# Reading a nanobody interface with a DUF4430 domain

Target, a DUF4430 domain-containing protein from Gracilibacillus: MDWLKRLSVITVLLLGLAACGNPDTTNQSENSDSANEAVEEVTISLTITDQTTDTVIGDEEYTVEEGTDLLTVIEENYDQVEVTDDGFLTSIEGHQQDVDNNIYWLYQVNGEDGTVGMAEYEAREQDKISINLQSLE

Starting nanobody: DVQLVESGGGLVQPGGSLRLSCAASESGFRTFNAAWYRQGPGEQRELVAVILGENRINYADSVKGRFTISRDNAKNMVYLLMSNLRPEDTAVYYCNRPRNGPWGQGTQVTVSS

Predicted starting complex, target first:
């Protein structure tokens, strides 16, 4: 059963730069329709914790393009990231899950358990995301 | 917060089978991660089975091969099929999102000859 990938298609818009040196404002014809649209960005808070060792791995705010999934945010900002073929995080910076002891990487958004995998969750403005290596026992 | 509500418990003889059900309290809410826990008389609550996403499943050693956790996404239900039940499986069984949300009242399973 495959998901339709098109859901995360939010237009990635080029950053428009205002031309300076326009001494005469009678010349402009363009406007909201200008082809140079700014890329929409969102700011999120991301805290990554290994609760089995009480280690904070990261606690930062990130500004990312609208539509960026959570797994991409992690992979772009951390060096040692391991992920299953199904898109499940297994290790960040050497902090590896331990399935035999029911220790897993799980995440919450705004205090609520994630409802999709990290590779499918698209960051939204002002999301407060916590990613925790935690025992389920 | 969405609560998960348990049902399906009862009295069963050793060797019998029983299927527990777990439903979200809000219609349309889809659970991605779910777990079954149990608490026997005088004991601490212990994890019995977990399902993370569509197919990541794990069981406590004491129930491996006898219990099966499953999900029906169309009905937004999580199940625990218990087979070959033993007296030591007697407990109140709870479903919850792993370590998230309040505990429900649970459903009593009693295995008695």
């Amino acid at each position: 059963m495959d998901w339709l990938k098109r859901l995360s298609v939010i237009t990635v818009l080029l950053l428009g730069l205002a031309a300076c040196g326009n001494p005469d404002t009678t010349n402009q014809s363009e406007n909201s329709d200008s082809a140079n649209e700014a890329v929409e960005e969102v700011t999120i808070s991301l805290t990554i914790t290994d609760q089995t060792t009480d280690t904070v791995i990261g606690d930062e705010e990130y500004t990312v393009e609208e539509g960026t999934d959570l797994l991409t945010v992690i992979e772009e900002n951390y060096d040692q990231v391991e992920v299953t073929d199904d898109g499940f995080l297994t290790s960040i910076e050497g902090h590896q899950q331990d399935v035999d002891n029911n220790i897993y990487w799980l995440y919450q958004v705004n205090g609520e358990d994630g409802t999709v995998g990290m590779a499918e969750y698209e960051a939204r403005e002002q999301d407060k995301i916590s990613i925790n290596l935690q025992s389920l026992e | 917060d969405v609560q998960l509500v348990e049902s399906g418990g009862g009295l069963v003889q050793p060797g019998g089978s029983l299927r527990l059900s777990c439903a979200a309290s809000e219609s349309g809410f889809r659970t991605f991660n779910a777990a079954w826990y149990r608490q026997g008389p005088g004991e601490q609550r212990e994890l019995v089975a977990v399902i993370l996403g569509e197919n990541r499943i794990n069981y406590a050693d004491s129930v491996k091969g006898r219990f099966t956790i499953s999900r029906d996404n169309a009905k937004n239900m999580v199940y625990l099929l218990m087979s070959n039940l033993r007296p030591e499986d007697t407990a109140v069984y709870y479903c919850n999102r792993p370590r998230n949300g309040p505990w429900g009242q649970g459903t009593q399973v009693t295995v008695s000859s």

The target site combines strand residues, including Tyr104, Leu106, Gln108 and Gln134, with loops carrying Phe88, Asn102, Gly111 through Gly117, Leu136 and Glu137. Numbering is sequential along each chain, not by an antibody scheme.

All structures and binding effects described here are computed, not measured. Each variant makes substitutions in the nanobody and is compared with the parent, the best design up to that point.

## Variant 1

Pro98 in CDR3 rests against target Leu136. What does changing Pro98 to Phe do?

Prediction: Predicted affinity decreases sharply, and no reliable binding pose emerges. The aromatic ring may be too bulky, or the loop may need proline's rigidity.

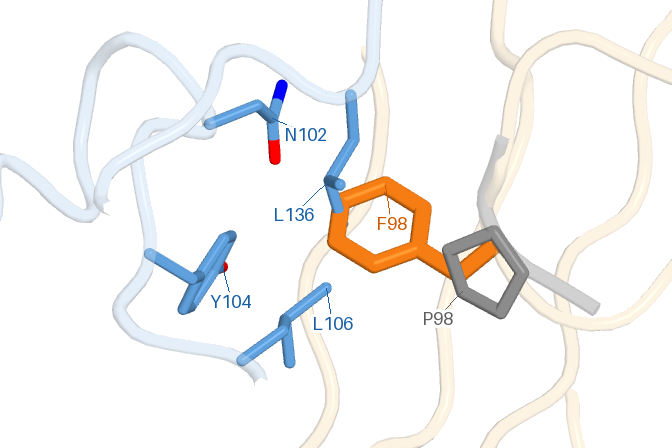
Pro98 to Phe on the parent's pose near target Tyr104, Leu106 and Leu136, with the old side chain gray, the new orange and target residues blue. Throughout, dashed lines are the polar contacts of just the one model drawn; a bond that most other predictions lack is treated as absent in the text.

## Variant 2

Phe32 in CDR1 lies against target Thr115, Val116 and Gly117, while Arg97 in CDR3 grazes target Glu112 and Asp113. How do Phe32 to Tyr and Arg97 to Lys fare together?

Prediction: Predicted binding is reduced, and the pose is uncertain. Both substitutions are conservative, and either could be responsible.

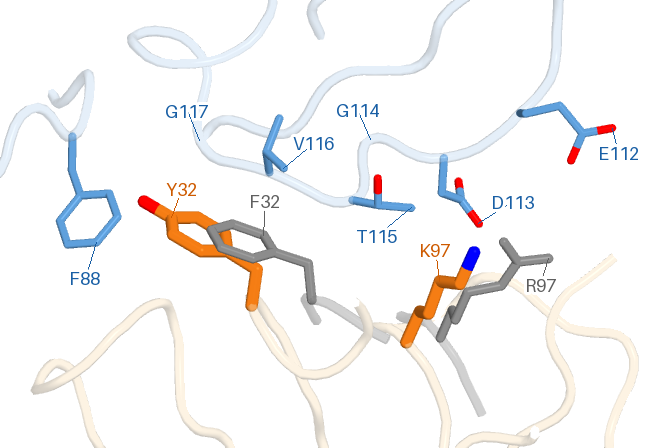
Phe32 to Tyr and Arg97 to Lys beside target Glu112 through Gly117.

## Variant 3

What follows from Phe32 to Ser with Pro98 to Arg, at the contacts with target Thr115 through Gly117 and Leu136, respectively?

Prediction: The pair is expected to hurt badly, leaving no dependable pose. Replacing nonpolar rings with polar groups probably sacrifices packing.

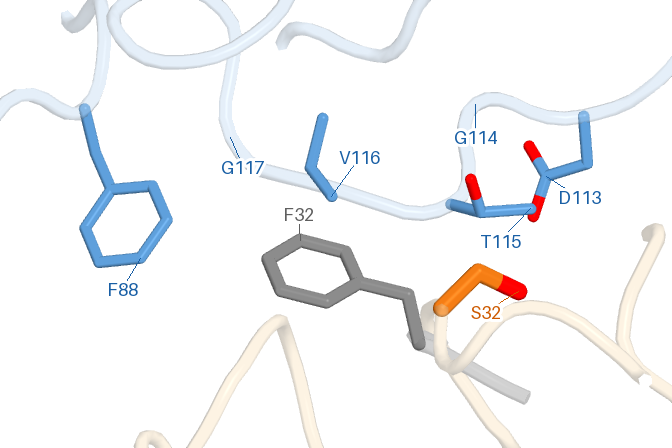
Phe32 to Ser on the parent's pose, near target Thr115, Val116 and Gly117.

## Variant 4

Asn100 in CDR3 only brushes target Gln108 and Asp113. What is the effect of Asn100 to Leu?

Prediction: Predicted affinity increases, and this variant becomes the parent. Leucine makes the same faint contacts, so they do not explain the gain.

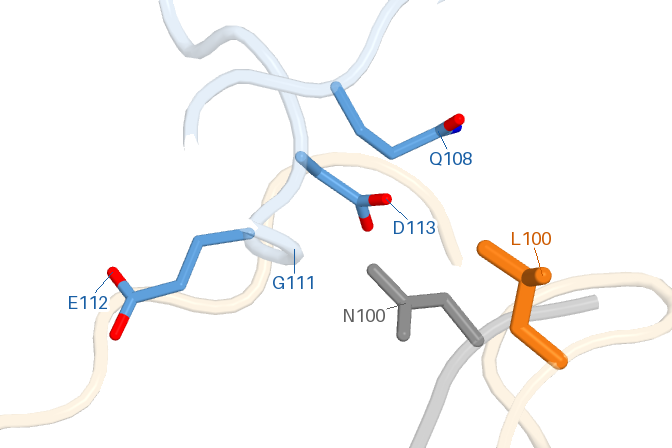
Asn100 to Leu near target Gln108 and Asp113.

## Variant 5

In this parent, Phe32 meets target Thr115, and Leu52 in CDR2 sits against target Tyr104 and Leu106. What about Phe32 to His with Leu52 to Thr?

Prediction: The variant is far inferior by the score and has no convincing pose. Both replacements are smaller and more polar, which may weaken hydrophobic packing.

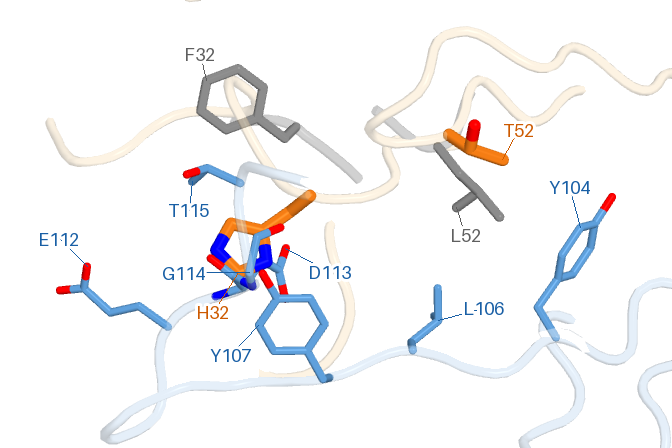
Phe32 to His and Leu52 to Thr on the parent's pose, near target Tyr104, Leu106 and Thr115.

## Variant 6

Thr31 in CDR1 has no consistent target contact, and Asn55 in CDR2 grazes target Asp86. What do Thr31 to Leu and Asn55 to His do?

Prediction: Predicted binding is improved, and both are carried forward. Neither new residue contacts the target steadily, but binder Arg99 gains a salt bridge to target Asp113. The benefit may be indirect and cannot be assigned to either substitution.

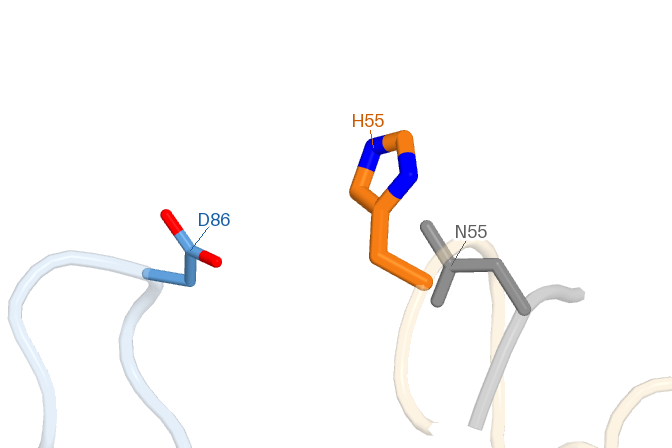
Asn55 to His near target Asp86.

## Variant 7

Pro98 still lies against target Leu136. How does Pro98 to Leu compare?

Prediction: Predicted affinity decreases. Leucine reaches both Leu106 and Leu136 of the target, but binder Arg99 loses its salt bridge to Asp113 and settles against Glu137. This suggests that proline's hold on loop shape matters more than extra hydrophobic contact.

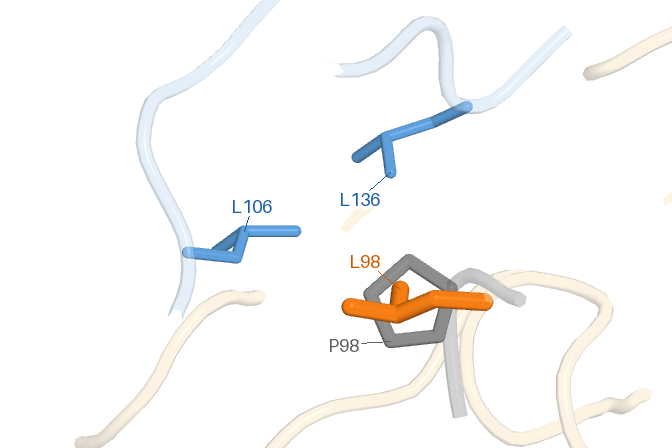
Pro98 to Leu with target Leu106 and Leu136.

## Variant 8

Phe32 spans target Thr115, Val116 and Gly117. What happens with Phe32 to Ile?

Prediction: Predicted binding is greatly reduced. Isoleucine retains only Thr115, and binder Arg97 loses a salt bridge to target Asp113, although Pro98 gains contacts with target Leu106 and Gln134. A branched side chain apparently cannot cover this loop as the flat ring does.

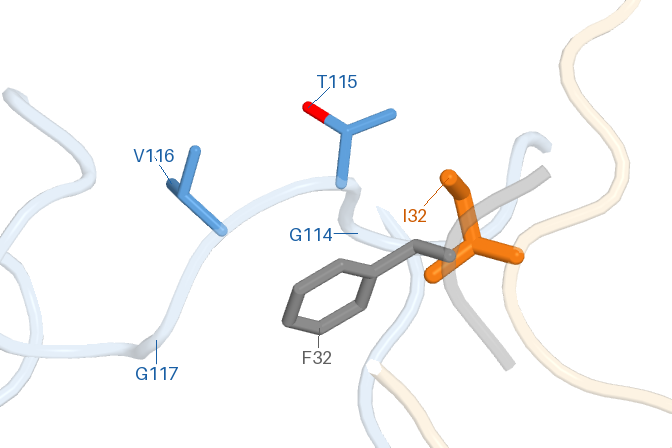
Phe32 to Ile beside target Gly114 through Gly117.

## Variant 9

Phe29 in CDR1 has no lasting target contact, whereas Phe32 covers target Thr115 through Gly117. What do Phe29 to Leu and Phe32 to Leu yield?

Prediction: A large drop in predicted affinity follows. Leu29 makes no steady contact either, and Leu32 keeps Thr115 and Val116 but misses Gly117. Losing the ring at 32 is the likelier cause, given the isoleucine result.

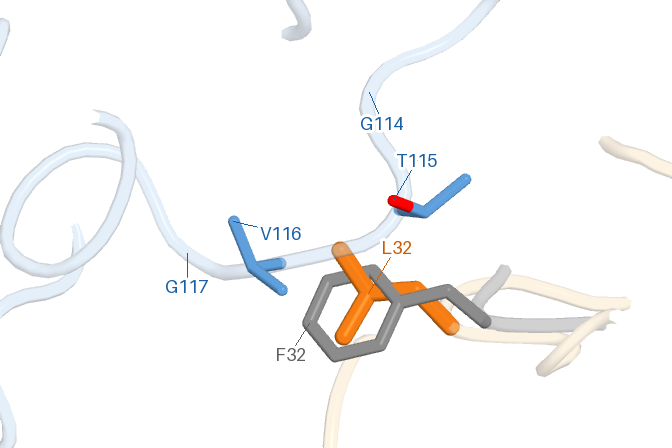
Phe32 to Leu beside target Gly114 through Gly117.

## Variant 10

Binder Arg97 forms a salt bridge with target Asp113, and Phe29 has no regular partner. What comes of Phe29 to Leu with Arg97 to Asp?

Prediction: This combination is expected to hurt severely, and no trustworthy pose results. Charge reversal plausibly turns attraction to Asp113 into repulsion, though Leu29 may contribute.

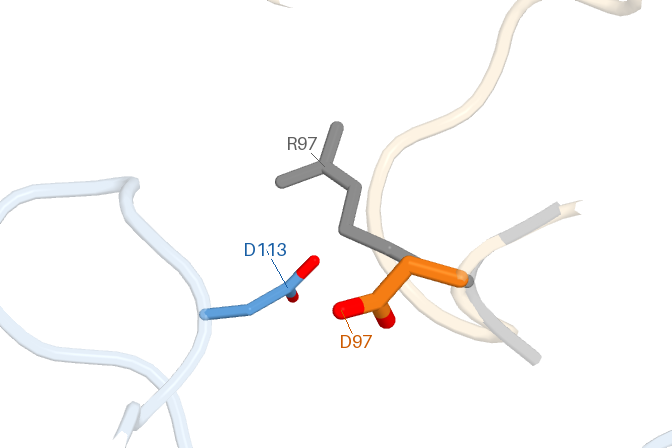
Arg97 to Asp on the parent's pose, near target Asp113.

## Variant 11

Leu52 nestles against target Tyr104 and Leu106. How does Leu52 to Asp fare?

Prediction: Predicted affinity decreases steeply, with no well-defined pose. A carboxylate is costly to strip of water, and this hydrophobic patch probably offers little in return.

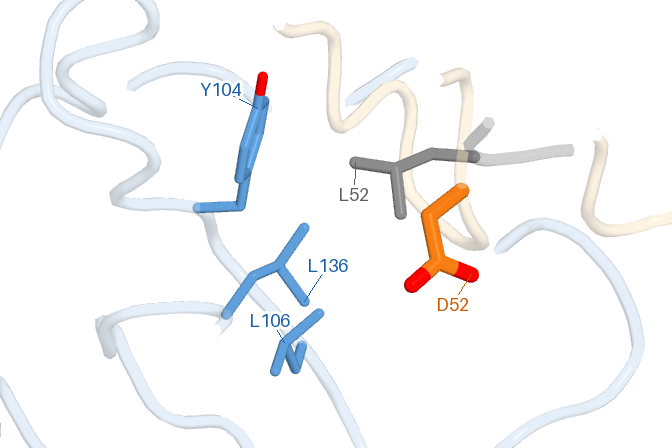
Leu52 to Asp near target Tyr104, Leu106 and Leu136.

## Variant 12

Asn33 in CDR1 lightly touches target Leu106, and binder Arg97 pairs with target Asp113. What do Asn33 to Arg and Arg97 to Lys do?

Prediction: The variant is much inferior by the score, and its placement is unresolved. Arginine may crowd Leu106, or lysine may pair less well with Asp113.

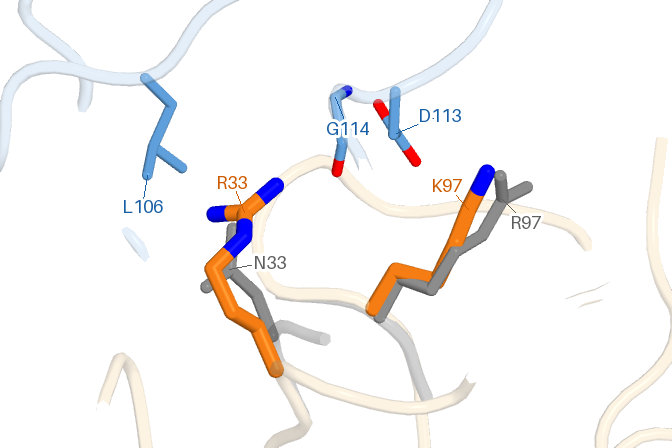
Asn33 to Arg and Arg97 to Lys on the parent's pose, near target Leu106 and Asp113.

## Variant 13

Arg56 in CDR2 leans on target Phe88 and hydrogen-bonds to target Gln97, while binder Arg99 in CDR3 pairs with target Asp113. What follows from Arg56 to Asn with Arg99 to Gly?

Prediction: Predicted binding is reduced. Asn56 keeps Phe88 but loses the hydrogen bond, and Gly99 only skims target Gln134 and Leu136. Leu100 now packs against target Gln108, apparently too little to compensate.

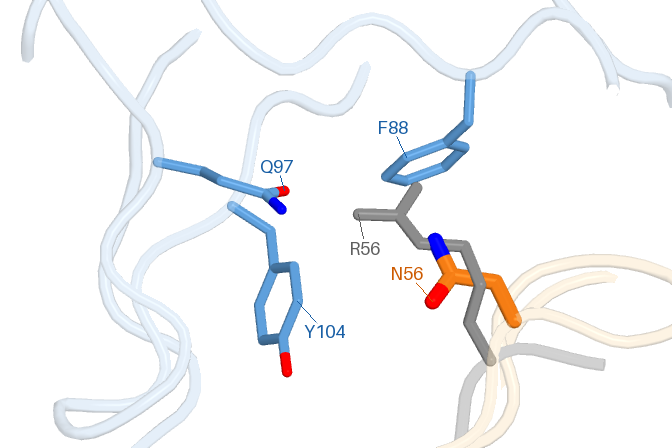
Arg56 to Asn with target Phe88, Gln97 and Tyr104.

## Variant 14

Phe29 lacks a steady partner, and binder Arg99 makes its salt bridge with target Asp113. How do Phe29 to Glu and Arg99 to Met compare?

Prediction: Predicted affinity increases, making this the new parent. Met99 packs against target Gln108 and Gly111 and makes a backbone hydrogen bond with Asp113, while Pro98 adds contacts with target Leu106 and Asp113. Snugger CDR3 packing may outweigh the lost salt bridge, the lost Arg56 hydrogen bond, and like charges from binder Glu29 and Asp1 near target Glu112. Neither substitution is tested alone.

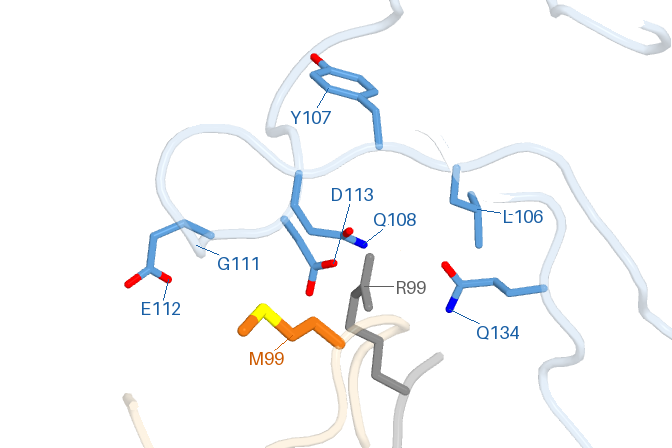
Arg99 to Met near target Gln108, Gly111 and Asp113.

## Variant 15

Phe32 covers target Thr115 through Gly117, and Leu52 meets target Tyr104 and Leu106. What about Phe32 to Val with Leu52 to Pro?

Prediction: Predicted binding is strongly reduced, without a credible pose. Both side chains shrink, probably leaving gaps, and proline may also distort CDR2.

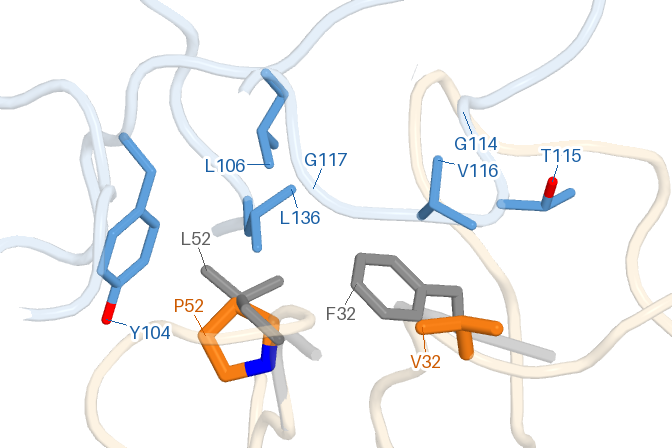
Phe32 to Val and Leu52 to Pro on the parent's pose, near target Tyr104, Leu106 and Thr115 through Gly117.

## Variant 16

Pro98 now contacts target Leu106, Asp113 and Leu136 and makes a backbone hydrogen bond with Gln134. Phe32 keeps its usual contacts. What do Phe32 to Val and Pro98 to Asp do?

Prediction: They are expected to hurt greatly, and the pose is unreliable. Valine probably covers too little of the target loop, while aspartate brings charge into a largely nonpolar spot.

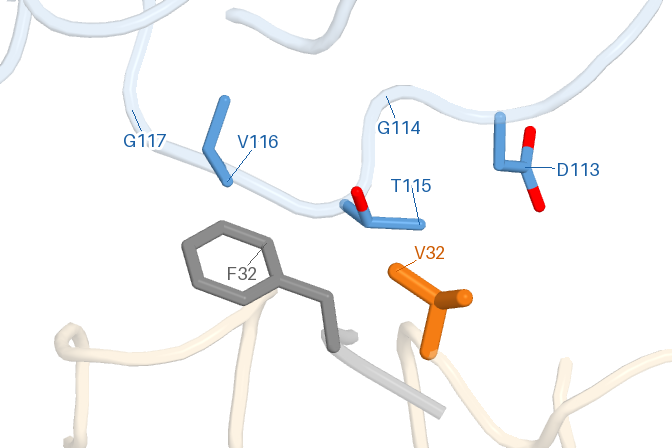
Phe32 to Val beside target Asp113 through Gly117.

## Variant 17

Leu31 has no stable target contact, while Met99 engages target Gln108, Gly111 and Asp113. What results from Leu31 to Ile with Met99 to Gly?

Prediction: The variant is inferior by the score. Ile31 also lacks a steady contact, and Gly99 merely brushes target Gln134 and Leu136. Binder Arg30, Val50 and Pro98 lose packing against target Thr115, Leu136 and Leu106, respectively. Removing the side chain at 99 plausibly loosens the wider interface.

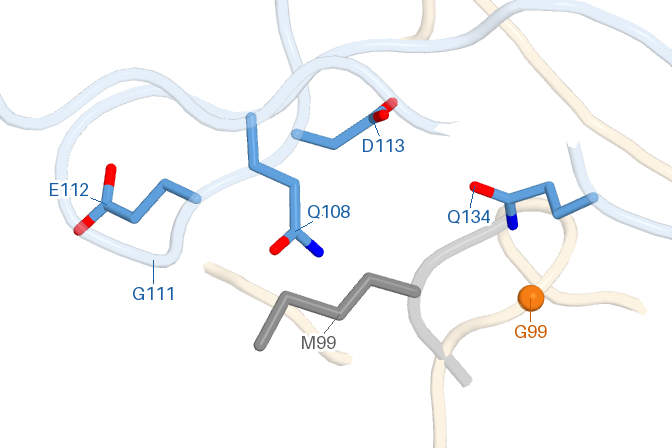
Met99 to Gly near target Gln108, Gly111, Asp113 and Gln134.

## Variant 18

Leu52 touches target Tyr104 and Leu106, and Pro98 sits among target Leu106, Asp113, Gln134 and Leu136. How do Leu52 to Ile and Pro98 to Asp fare?

Prediction: Predicted affinity decreases greatly. Ile52 keeps only Tyr104, and Asp98 trades proline's contacts for a like charge near Asp113. Met99 shifts toward Leu136, losing Gly111 and its backbone hydrogen bond, while binder Val50 gains Tyr104. Repulsion and an altered CDR3 shape are likely contributors.

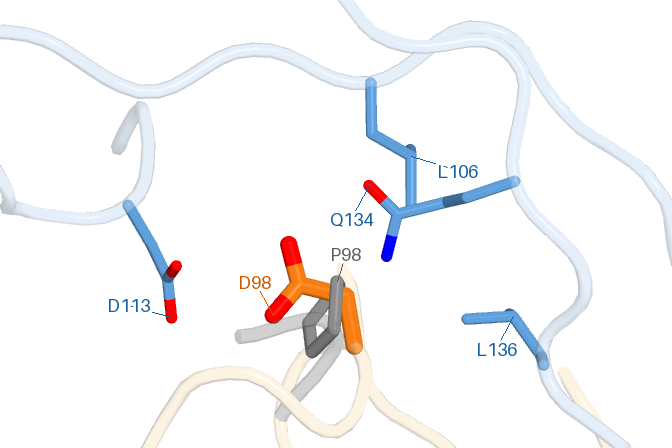
Pro98 to Asp among target Leu106, Asp113, Gln134 and Leu136.

## The final design

Variant 14 is the best overall, with predicted binding far improved over the start and a confidently modelled interface. It carries Phe29 to Glu, Thr31 to Leu, Asn55 to His, Arg99 to Met and Asn100 to Leu.

Final nanobody: DVQLVESGGGLVQPGGSLRLSCAASESGERLFNAAWYRQGPGEQRELVAVILGEHRINYADSVKGRFTISRDNAKNMVYLLMSNLRPEDTAVYYCNRPMLGPWGQGTQVTVSS

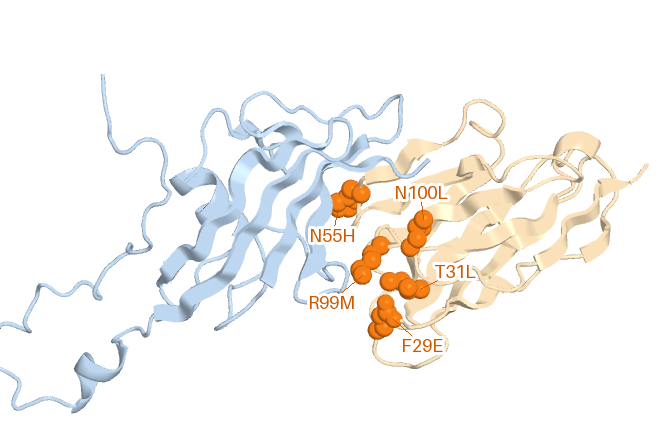
The final complex, with the target pale blue, the nanobody pale orange and side chains that differ from the start as orange spheres.

## What this target wants

The predictions favor keeping Phe32 against target Thr115 through Gly117, Leu52 on target Tyr104 and Leu106, and Pro98 beside target Leu106 and Leu136. These positions appear to need a flat nonpolar ring, a hydrophobic side chain and a compact, rigid residue, respectively.

They also favor leucine over asparagine at 100 and a long side chain at 99, where methionine reaches target Gln108 and Gly111. Arg97 near the acidic target loop seems worth keeping, though it is never changed alone. Binder Tyr37, Leu47 and Asn58 contact the target from the start but remain untested.

The predictions argue against aliphatic replacements at 32, larger residues at 98 and aspartate at 52. With less certainty, they also disfavor glycine at 99 and acidic residues at 97 or 98, close to target Asp113.